# Substitutions in a nanobody against a Rhizobium grahamii HTH family transcriptional regulator

Target, an HTH family transcriptional regulator from Rhizobium grahamii: MIEQDIFRALADSTRRTIFEKLANGSMNATMLRQGMDISQPAMSQHLAVLRAAGLVREQKDGRFVNYEVDPGGLALIAQWLARYRAYWPARIDDLKVLLKDMDQ

Starting nanobody, numbered sequentially rather than by an antibody scheme: QVQLQESGGGLVQAGGSLRLSCAASGITISNHTVAWYRQTPGKQRERIAIIYENGYTRYVDSVKGRFTISRDDAKNTMYLQMNSLIPEDTAVYYCNLRVYDGDTAEDFWGRGTQVTVSS

The two are predicted to dock like this:
């Protein structure tokens, strides 16, 4: 359920761009729109989807709102990826090397 | 003038249930973010349940599975159904309405209703 919400939120290229911008620092909606060809109402809708998915959280200073990446959402993505670690070919090779080095 | 009024709080035995209501006037709650918070003395207000603008709900882990947030837009009222109450749920409960406008958001708060869970 939560994983489905995250994937749905990040399926949109505009929301991925917003998320990536916020990964570089907290921003308000006006700053986020710089360099993007979207309206303020469209940005507001994208931010609502990202907040509901747990990927973005807000910081309120008085009435003013800044947005930042929500570490909880990233943790869920990491957990999802970790579920399939056995399919990561480099992981097996890296572990073999590490175990060999430890045998000394 | 926007006003939020909580009701339904009170004293209840552990394991019991309460339903909190929050009636809004001066603004419609539809299409806005609504939430329930609680506060114990000496601690900051904690958001425990939220309905986002798109209708999606989230809960903190301590209440997940026991509490349900809902709203009835026709009655302009939000609710918190509280089941399997434990003494740690004792707090003042506040409803919240958040309205976004550009780079700002305005919060409206109820006055709070006391919930006391006895062992």
């Amino acid at each position: 359920m939560i994983e489905q919400d995250i994937f749905r939120a990040l399926a949109d290229s505009t929301r991925r761009t917003i998320f990536e911008k916020l990964a570089n620092g907290s921003m308000n909606a006006t700053m986020l729109r710089q360099g993007m060809d979207i309206s303020q109402p469209a940005m507001s809708q994208h931010l609502a989807v990202l907040r509901a998915a747990g990927l973005v959280r807000e910081q309120k200073d008085g009435r003013f709102v800044n947005y930042e990446v929500d570490p909880g959402g990233l943790a869920l993505i990491a957990q999802w990826l970790a579920r399939y670690r056995a399919y990561w070919p480099a992981r097996i090779d890296d572990l073999k090397v590490l175990l060999k080095d430890m045998d000394q | 003038q926007v006003q939020l009024q909580e009701s339904g709080g009170g004293l209840v035995q552990a394991g019991g249930s309460l339903r909190l209501s929050c009636a809004a006037s001066g603004i419609t709650i539809s299409n806005h973010t609504v939430a329930w918070y609680r506060q114990t003395p000496g601690k900051q207000r904690e958001r425990i349940a939220i309905i986002y603008e798109n209708g999606y709900t989230r809960y903190v882990d301590s209440v997940k599975g026991r509490f349900t947030i809902s709203r009835d837009d026709a009655k302009n009222t939000m609710y918190l159904q509280m089941n399997s109450l434990i003494p740690e749920d004792t707090a003042v409960y506040y409803c919240n309405l958040r309205v976004y406008d550009g780079d700002t958001a305005e919060d409206f708060w109820g006055r709070g209703t006391q919930v006391t869970v006895s062992s």

All structures and binding effects described here were predicted by computation, not measured.

## 1. p.Thr104Leu

The p.Thr104Leu variant was predicted to keep roughly the starting affinity, so the original nanobody remained the template. Either side chain at this CDR3 position lay against target Arg63 and Phe64. Binder Glu106 gained a salt bridge to Arg63, without evident benefit.

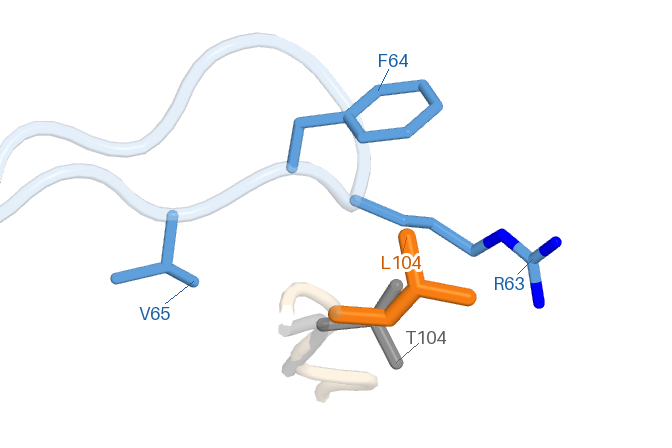
Substitution p.Thr104Leu beside target Arg63 and Phe64, with the old side chain gray, the new one orange and target residues blue. In every panel, a dashed line is a polar contact in that particular model; only those that persist from model to model count as bonds in the text.

## 2. p.Tyr56Leu/p.Tyr100Phe

In this model, p.Tyr56Leu/p.Tyr100Phe appeared to improve binding, and it became the template. In CDR2, Leu56 kept the tyrosine's contact with target Ala52 but not Asp5. In CDR3, Phe100 gave up a hydrogen bond to target Glu58, still packed against Arg51 and Glu58, and reached Val65. Binder Thr33 gained a hydrogen bond to Arg51. This variant could not separate the substitutions' contributions.

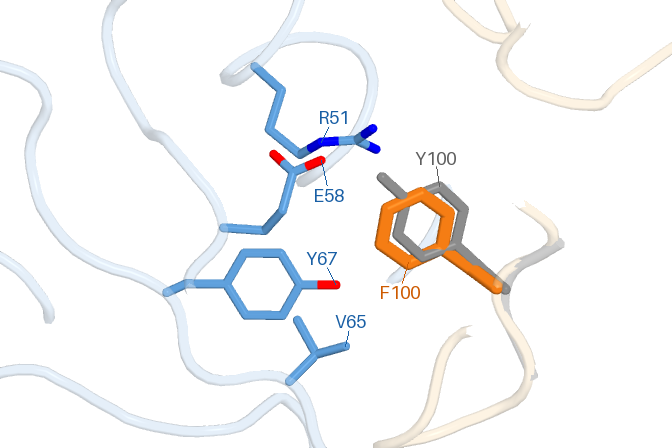
Substitution p.Tyr100Phe among target Arg51, Glu58, Val65 and Tyr67.

## 3. p.Tyr52Arg

For the modelled complex, p.Tyr52Arg was an affinity-enhancing change and joined the template. Like tyrosine, this CDR2 arginine rested on target Arg51 and Ala52, but it added a salt bridge to Glu58, perhaps outweighing repulsion from Arg51.

Its surroundings shifted too. Binder Asn54 formed hydrogen bonds to target Asp5 and the Ala52 backbone, while binder Thr33, Glu53 and Leu56 lost contacts with target Arg51, Ala48 and Ala52, respectively.

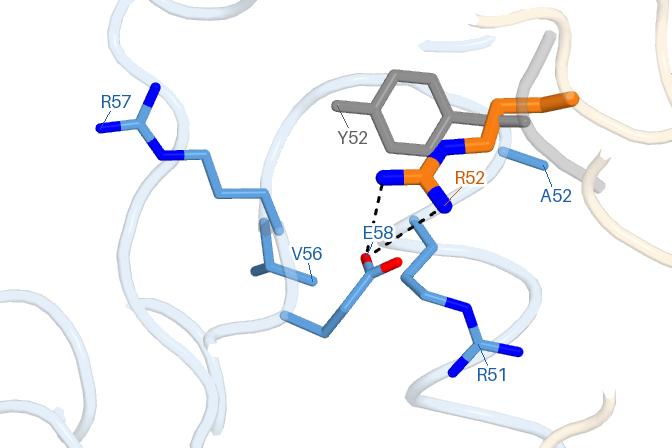
Substitution p.Tyr52Arg near target Arg51, Ala52 and Glu58, with the old binder laid onto the new pose.

## 4. p.Phe100Tyr/p.Ala105Arg

It seemed from the prediction that p.Phe100Tyr/p.Ala105Arg left affinity far lower, and neither substitution was kept. Tyr100 hydrogen-bonded to target Glu58. In CDR3, Arg105 formed a salt bridge to that glutamate, but approached the like-charged target Lys60 and lost alanine's backbone hydrogen bond to it. Binder Arg52 lost its own bridge to Glu58, suggesting competition, and binder Arg58 lost one to target Asp70.

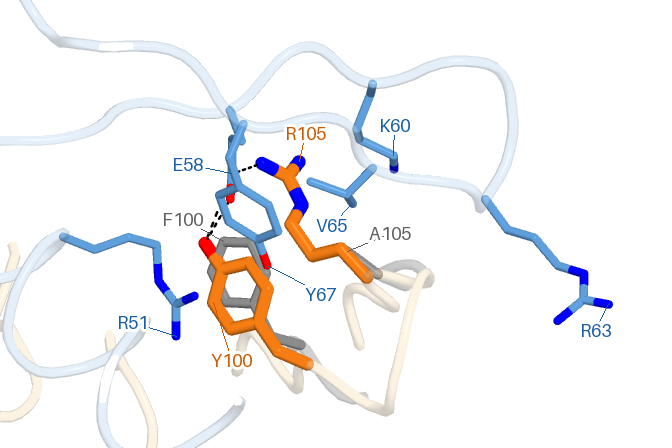
Substitutions p.Phe100Tyr/p.Ala105Arg near target Arg51, Glu58, Lys60 and Arg63.

## 5. p.Phe100Tyr

According to the structural model, p.Phe100Tyr alone greatly decreased binding. The ring still packed against target Arg51 and Glu58, and its hydroxyl added a hydrogen bond to Glu58. Stripping water from that hydroxyl may have cost more than the bond returned. The template kept phenylalanine.

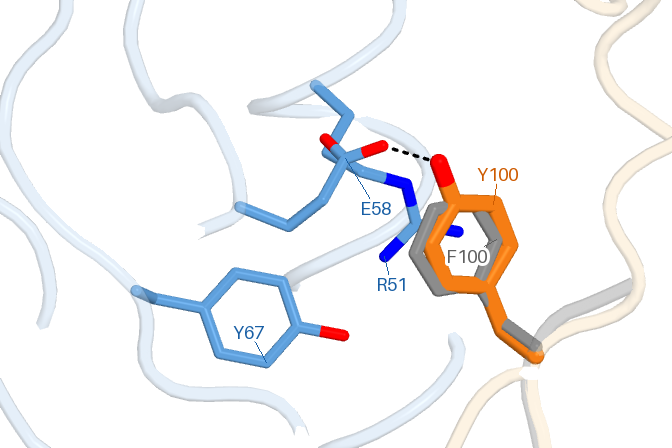
Substitution p.Phe100Tyr beside target Arg51, Glu58 and Tyr67.

## 6. p.Arg52Lys

The p.Arg52Lys mutant was expected to bind far less avidly than the template. Lysine touched target Ala52 and hydrogen-bonded to the Arg51 backbone, but lost the packing against Arg51 and the salt bridge to Glu58. Positive charge alone seemed insufficient, perhaps because arginine's longer reach and flat guanidinium group mattered.

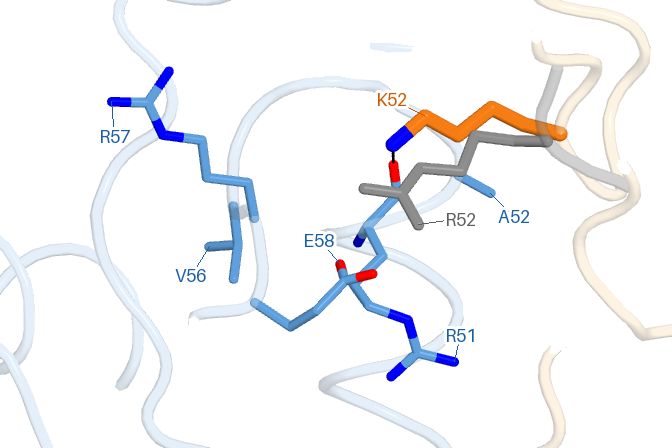
Substitution p.Arg52Lys near target Arg51, Ala52 and Glu58.

## 7. p.Leu56Phe

The p.Leu56Phe variant was predicted to retain about the template's affinity and was not adopted. Leucine had come to rest on target Ile2, whereas phenylalanine lay against Ala53 and Gly54, and binder Arg58 lost contact with target Gly72. The exchange of packing partners apparently came out even.

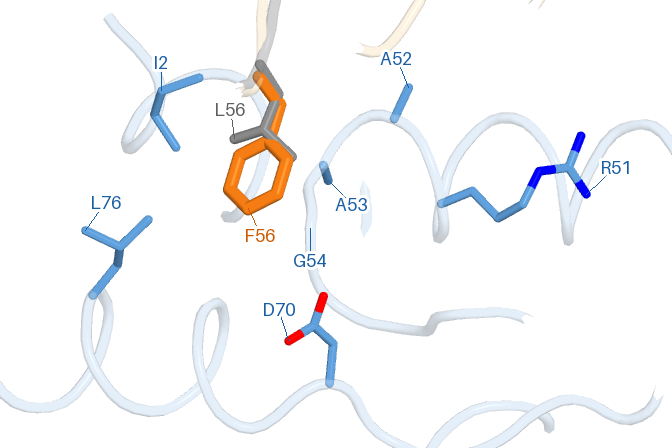
Substitution p.Leu56Phe near target Ile2, Ala53 and Gly54.

## 8. p.Glu53Gln/p.Arg98Met

In this model, p.Glu53Gln/p.Arg98Met appeared to leave the binder much worse at binding, with no reliable placement on the target. In the template, CDR2 Glu53 only grazed target Ala48 and Ala52, while CDR3 Arg98 formed a salt bridge to target Glu58 near Lys60. Losing that bridge was the likelier cause, although neither substitution was tested alone.

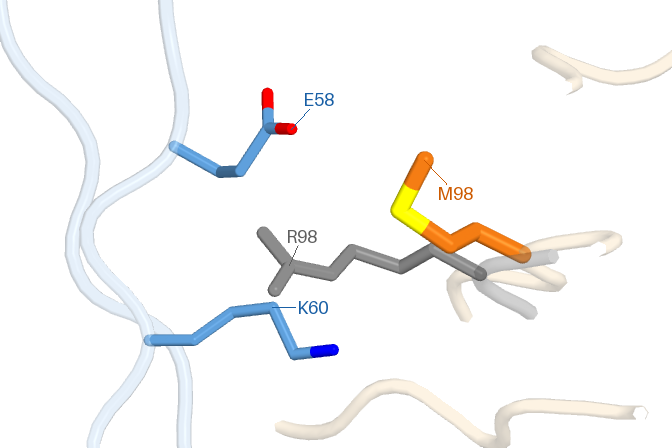
Substitution p.Arg98Met beside target Glu58 and Lys60.

## 9. p.Arg98Tyr/p.Asp103Thr

Computationally, p.Arg98Tyr/p.Asp103Thr was a strongly affinity-reducing change, and the binder's position was uncertain. Tyrosine removed the charge facing target Glu58. In CDR3, Asp103 had touched target Asn28 and hydrogen-bonded to Thr30 and the backbones of Ala29, Thr30 and Val65. Carboxylates suit backbone amides at the start of a helix, an arrangement threonine would probably copy poorly. Either loss could have been responsible.

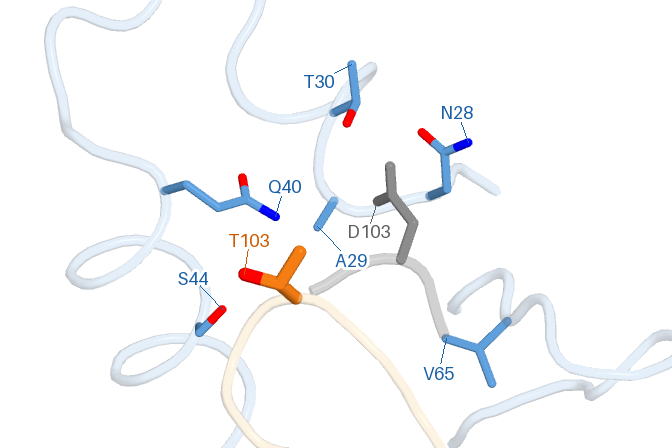
Substitution p.Asp103Thr near target Asn28, Ala29, Thr30 and Val65, with the variant laid onto the template's pose.

## 10. p.Asp107Asn

The prediction suggested that p.Asp107Asn left affinity much lower, and no dependable pose emerged. In CDR3, Asp107 had formed a salt bridge with target Lys60. Asparagine has nearly the same shape, so the charge seemed important, possibly also offsetting repulsion between Lys60 and binder Arg98.

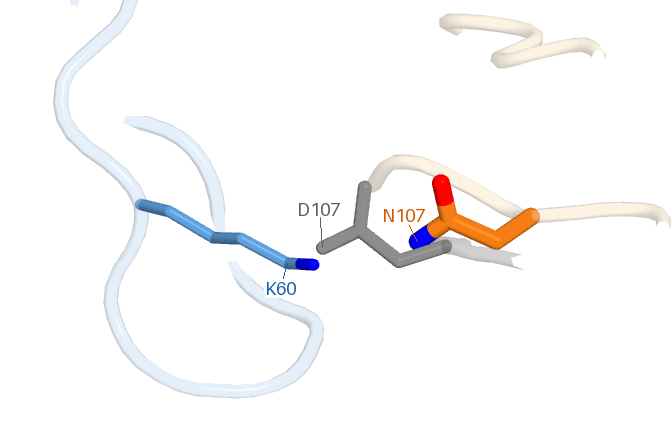
Substitution p.Asp107Asn beside target Lys60.

## 11. p.Leu56Trp/p.Arg98Asp

According to the structural model, p.Leu56Trp/p.Arg98Asp sharply decreased binding and left the complex poorly defined. Tryptophan added bulk where leucine had touched target Ile2, and aspartate replaced the partner of target Glu58 with a like charge. Since position 56 had tolerated phenylalanine, the charge reversal was the stronger suspect, though crowding remained possible.

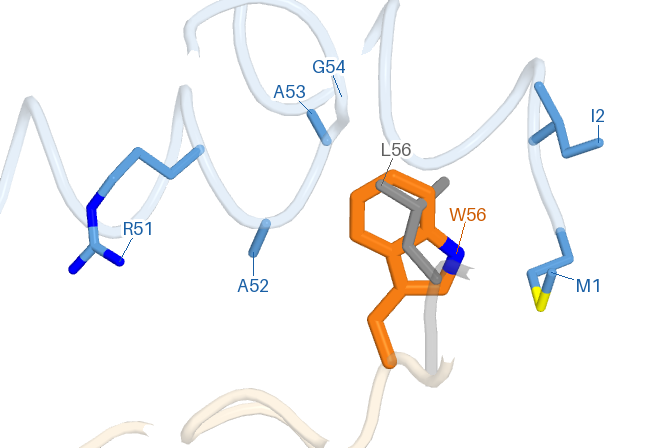
Substitution p.Leu56Trp near target Ile2, Ala52, Ala53 and Gly54.

## 12. p.Asn54Asp/p.Arg58Leu

The p.Asn54Asp/p.Arg58Leu mutant was expected to bind much less avidly and could not be placed with confidence. Aspartate put a negative charge where Asn54 had hydrogen-bonded to target Asp5. Leucine could supply neither the salt bridge from CDR2 Arg58 to target Asp70 nor its hydrogen bond to the Gly54 backbone. Both substitutions plausibly hurt.

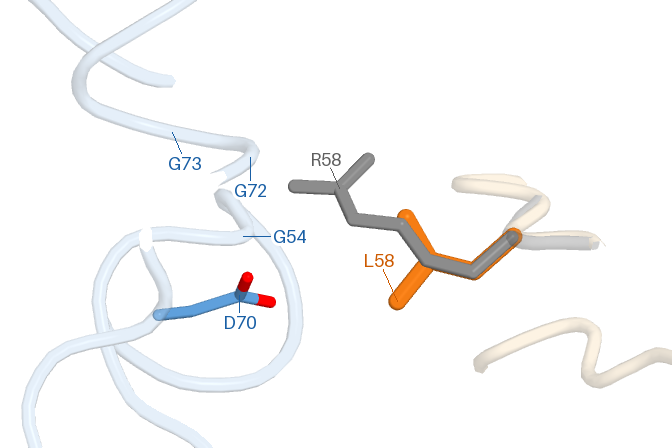
Substitution p.Arg58Leu near target Gly54, Asp70 and Gly72, with the variant laid onto the template's pose.

## 13. p.Phe100Leu

The p.Phe100Leu variant was predicted to lose much of the template's affinity. Leucine touched target Arg51, Glu58 and Val65, and binder Thr33, Arg52 and Gly102 gained hydrogen bonds, so the contacts did not explain the decline. A flat ring may have fitted better than a branched chain.

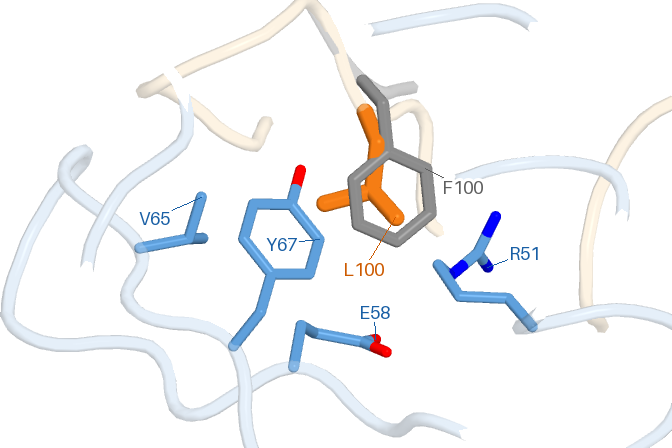
Substitution p.Phe100Leu among target Arg51, Glu58 and Val65.

## 14. p.Arg98Lys

In this model, p.Arg98Lys appeared to make the nanobody a far poorer binder. Lysine kept the charge but only brushed target Glu58, losing the salt bridge. As at binder position 52, arginine's reach and geometry seemed to matter.

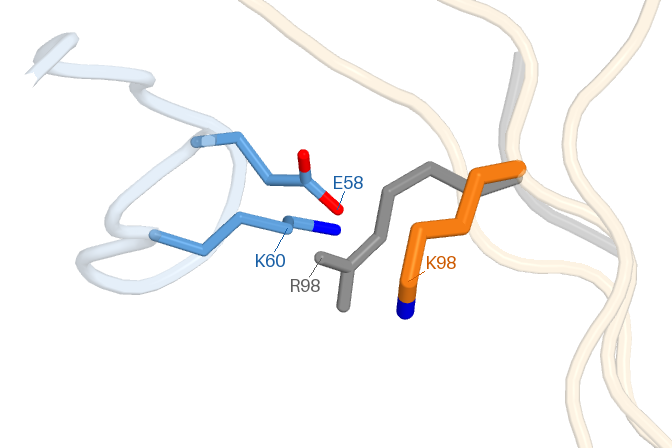
Substitution p.Arg98Lys beside target Glu58 and Lys60.

## 15. p.Asn54Ser/p.Phe100Leu

For the modelled complex, p.Asn54Ser/p.Phe100Leu was an affinity-reducing change. Serine still touched target Ala52 but lost asparagine's hydrogen bonds. Leu100 extended its packing to target Val65 and Tyr67, while binder Arg52 traded its Glu58 salt bridge for hydrogen bonds to the target backbone. The decline was milder than with p.Phe100Leu alone, for no clear reason.

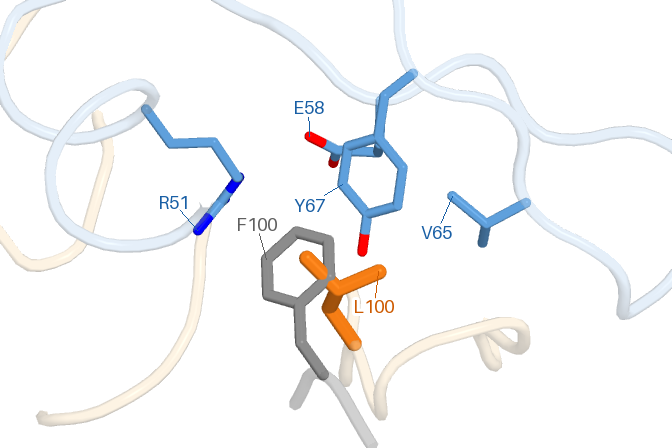
Substitution p.Phe100Leu among target Arg51, Glu58, Val65 and Tyr67.

## 16. p.Arg52Phe/p.Thr104Ser

It seemed that p.Arg52Phe/p.Thr104Ser left predicted affinity lower. Phenylalanine packed against target Arg51 and Ala52 but could not bridge to Glu58, and binder Asn54 lost its hydrogen bonds, largely undoing the changes seen with p.Tyr52Arg. Ser104 kept contact with target Arg63 but not Phe64, so it may also have contributed.

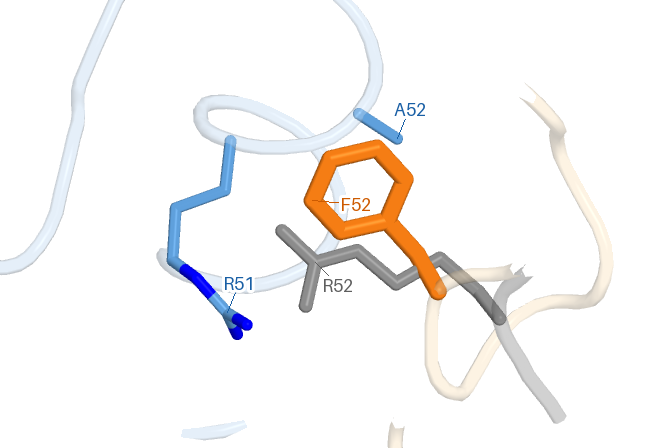
Substitution p.Arg52Phe beside target Arg51 and Ala52, with the old binder laid onto the new pose.

## 17. p.Arg52Phe/p.Phe100Asp

According to the structural model, p.Arg52Phe/p.Phe100Asp greatly decreased binding. Again, Phe52 offered no salt bridge and the hydrogen bonds of binder Asn54 disappeared. Asp100 hydrogen-bonded to target Tyr67, but gave up the ring's packing and brought a like charge near target Glu58, which probably deepened the loss.

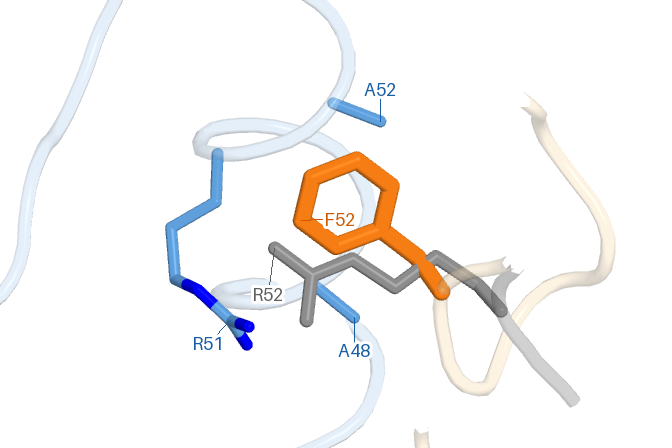
Substitution p.Arg52Phe near target Ala48, Arg51 and Ala52.

## 18. p.Ala105Arg

The p.Ala105Arg mutant was expected to bind far less avidly than the template, and its pose was unreliable. Alanine had nestled against target Lys60, with backbone hydrogen bonds to Lys60 and Arg63. A long, positive side chain probably suited this spot poorly, consistent with variant 4.

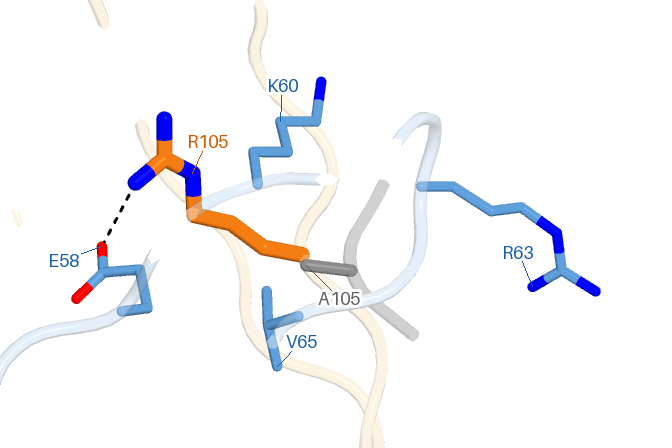
Substitution p.Ala105Arg near target Glu58, Lys60, Arg63 and Val65.

## The final design and the target's preferences

The best design was variant 3, carrying p.Tyr52Arg/p.Tyr56Leu/p.Tyr100Phe. It was predicted to bind better than the starting nanobody, with moderate confidence in the interface.

Final sequence: QVQLQESGGGLVQAGGSLRLSCAASGITISNHTVAWYRQTPGKQRERIAIIRENGLTRYVDSVKGRFTISRDDAKNTMYLQMNSLIPEDTAVYYCNLRVFDGDTAEDFWGRGTQVTVSS

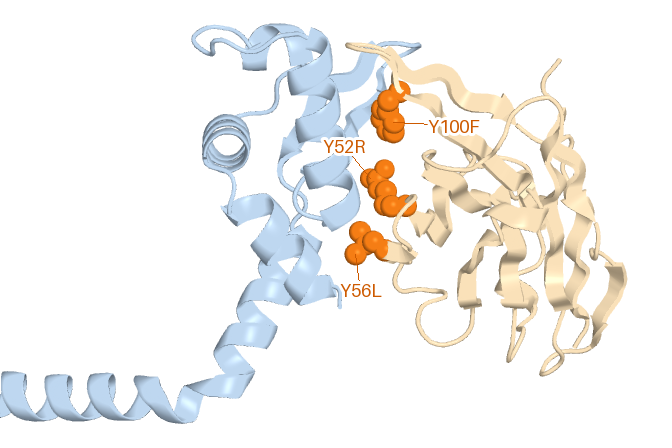
The final complex, with the target pale blue, the binder pale orange and side chains that differ from the start as orange spheres.

The predictions favored arginines at binder positions 52 and 98, both paired with target Glu58, and a negative charge at 107 facing target Lys60. They preferred phenylalanine at 100, against target Arg51 and Glu58, and alanine over arginine at 105.

Binder Asp103 at target Ala29 and Thr30, Asn54 at target Asp5, and Arg58 at target Asp70 also appeared worth keeping, although each was changed only alongside another residue. Positions 56 and 104 were more forgiving, tolerating phenylalanine and leucine, respectively.

The changes to avoid, by these predictions, were lysine in place of either arginine facing Glu58, a neutral amide at 107, tyrosine or leucine at 100, and probably any negative charge near Glu58. Added contacts alone were a poor guide to predicted affinity.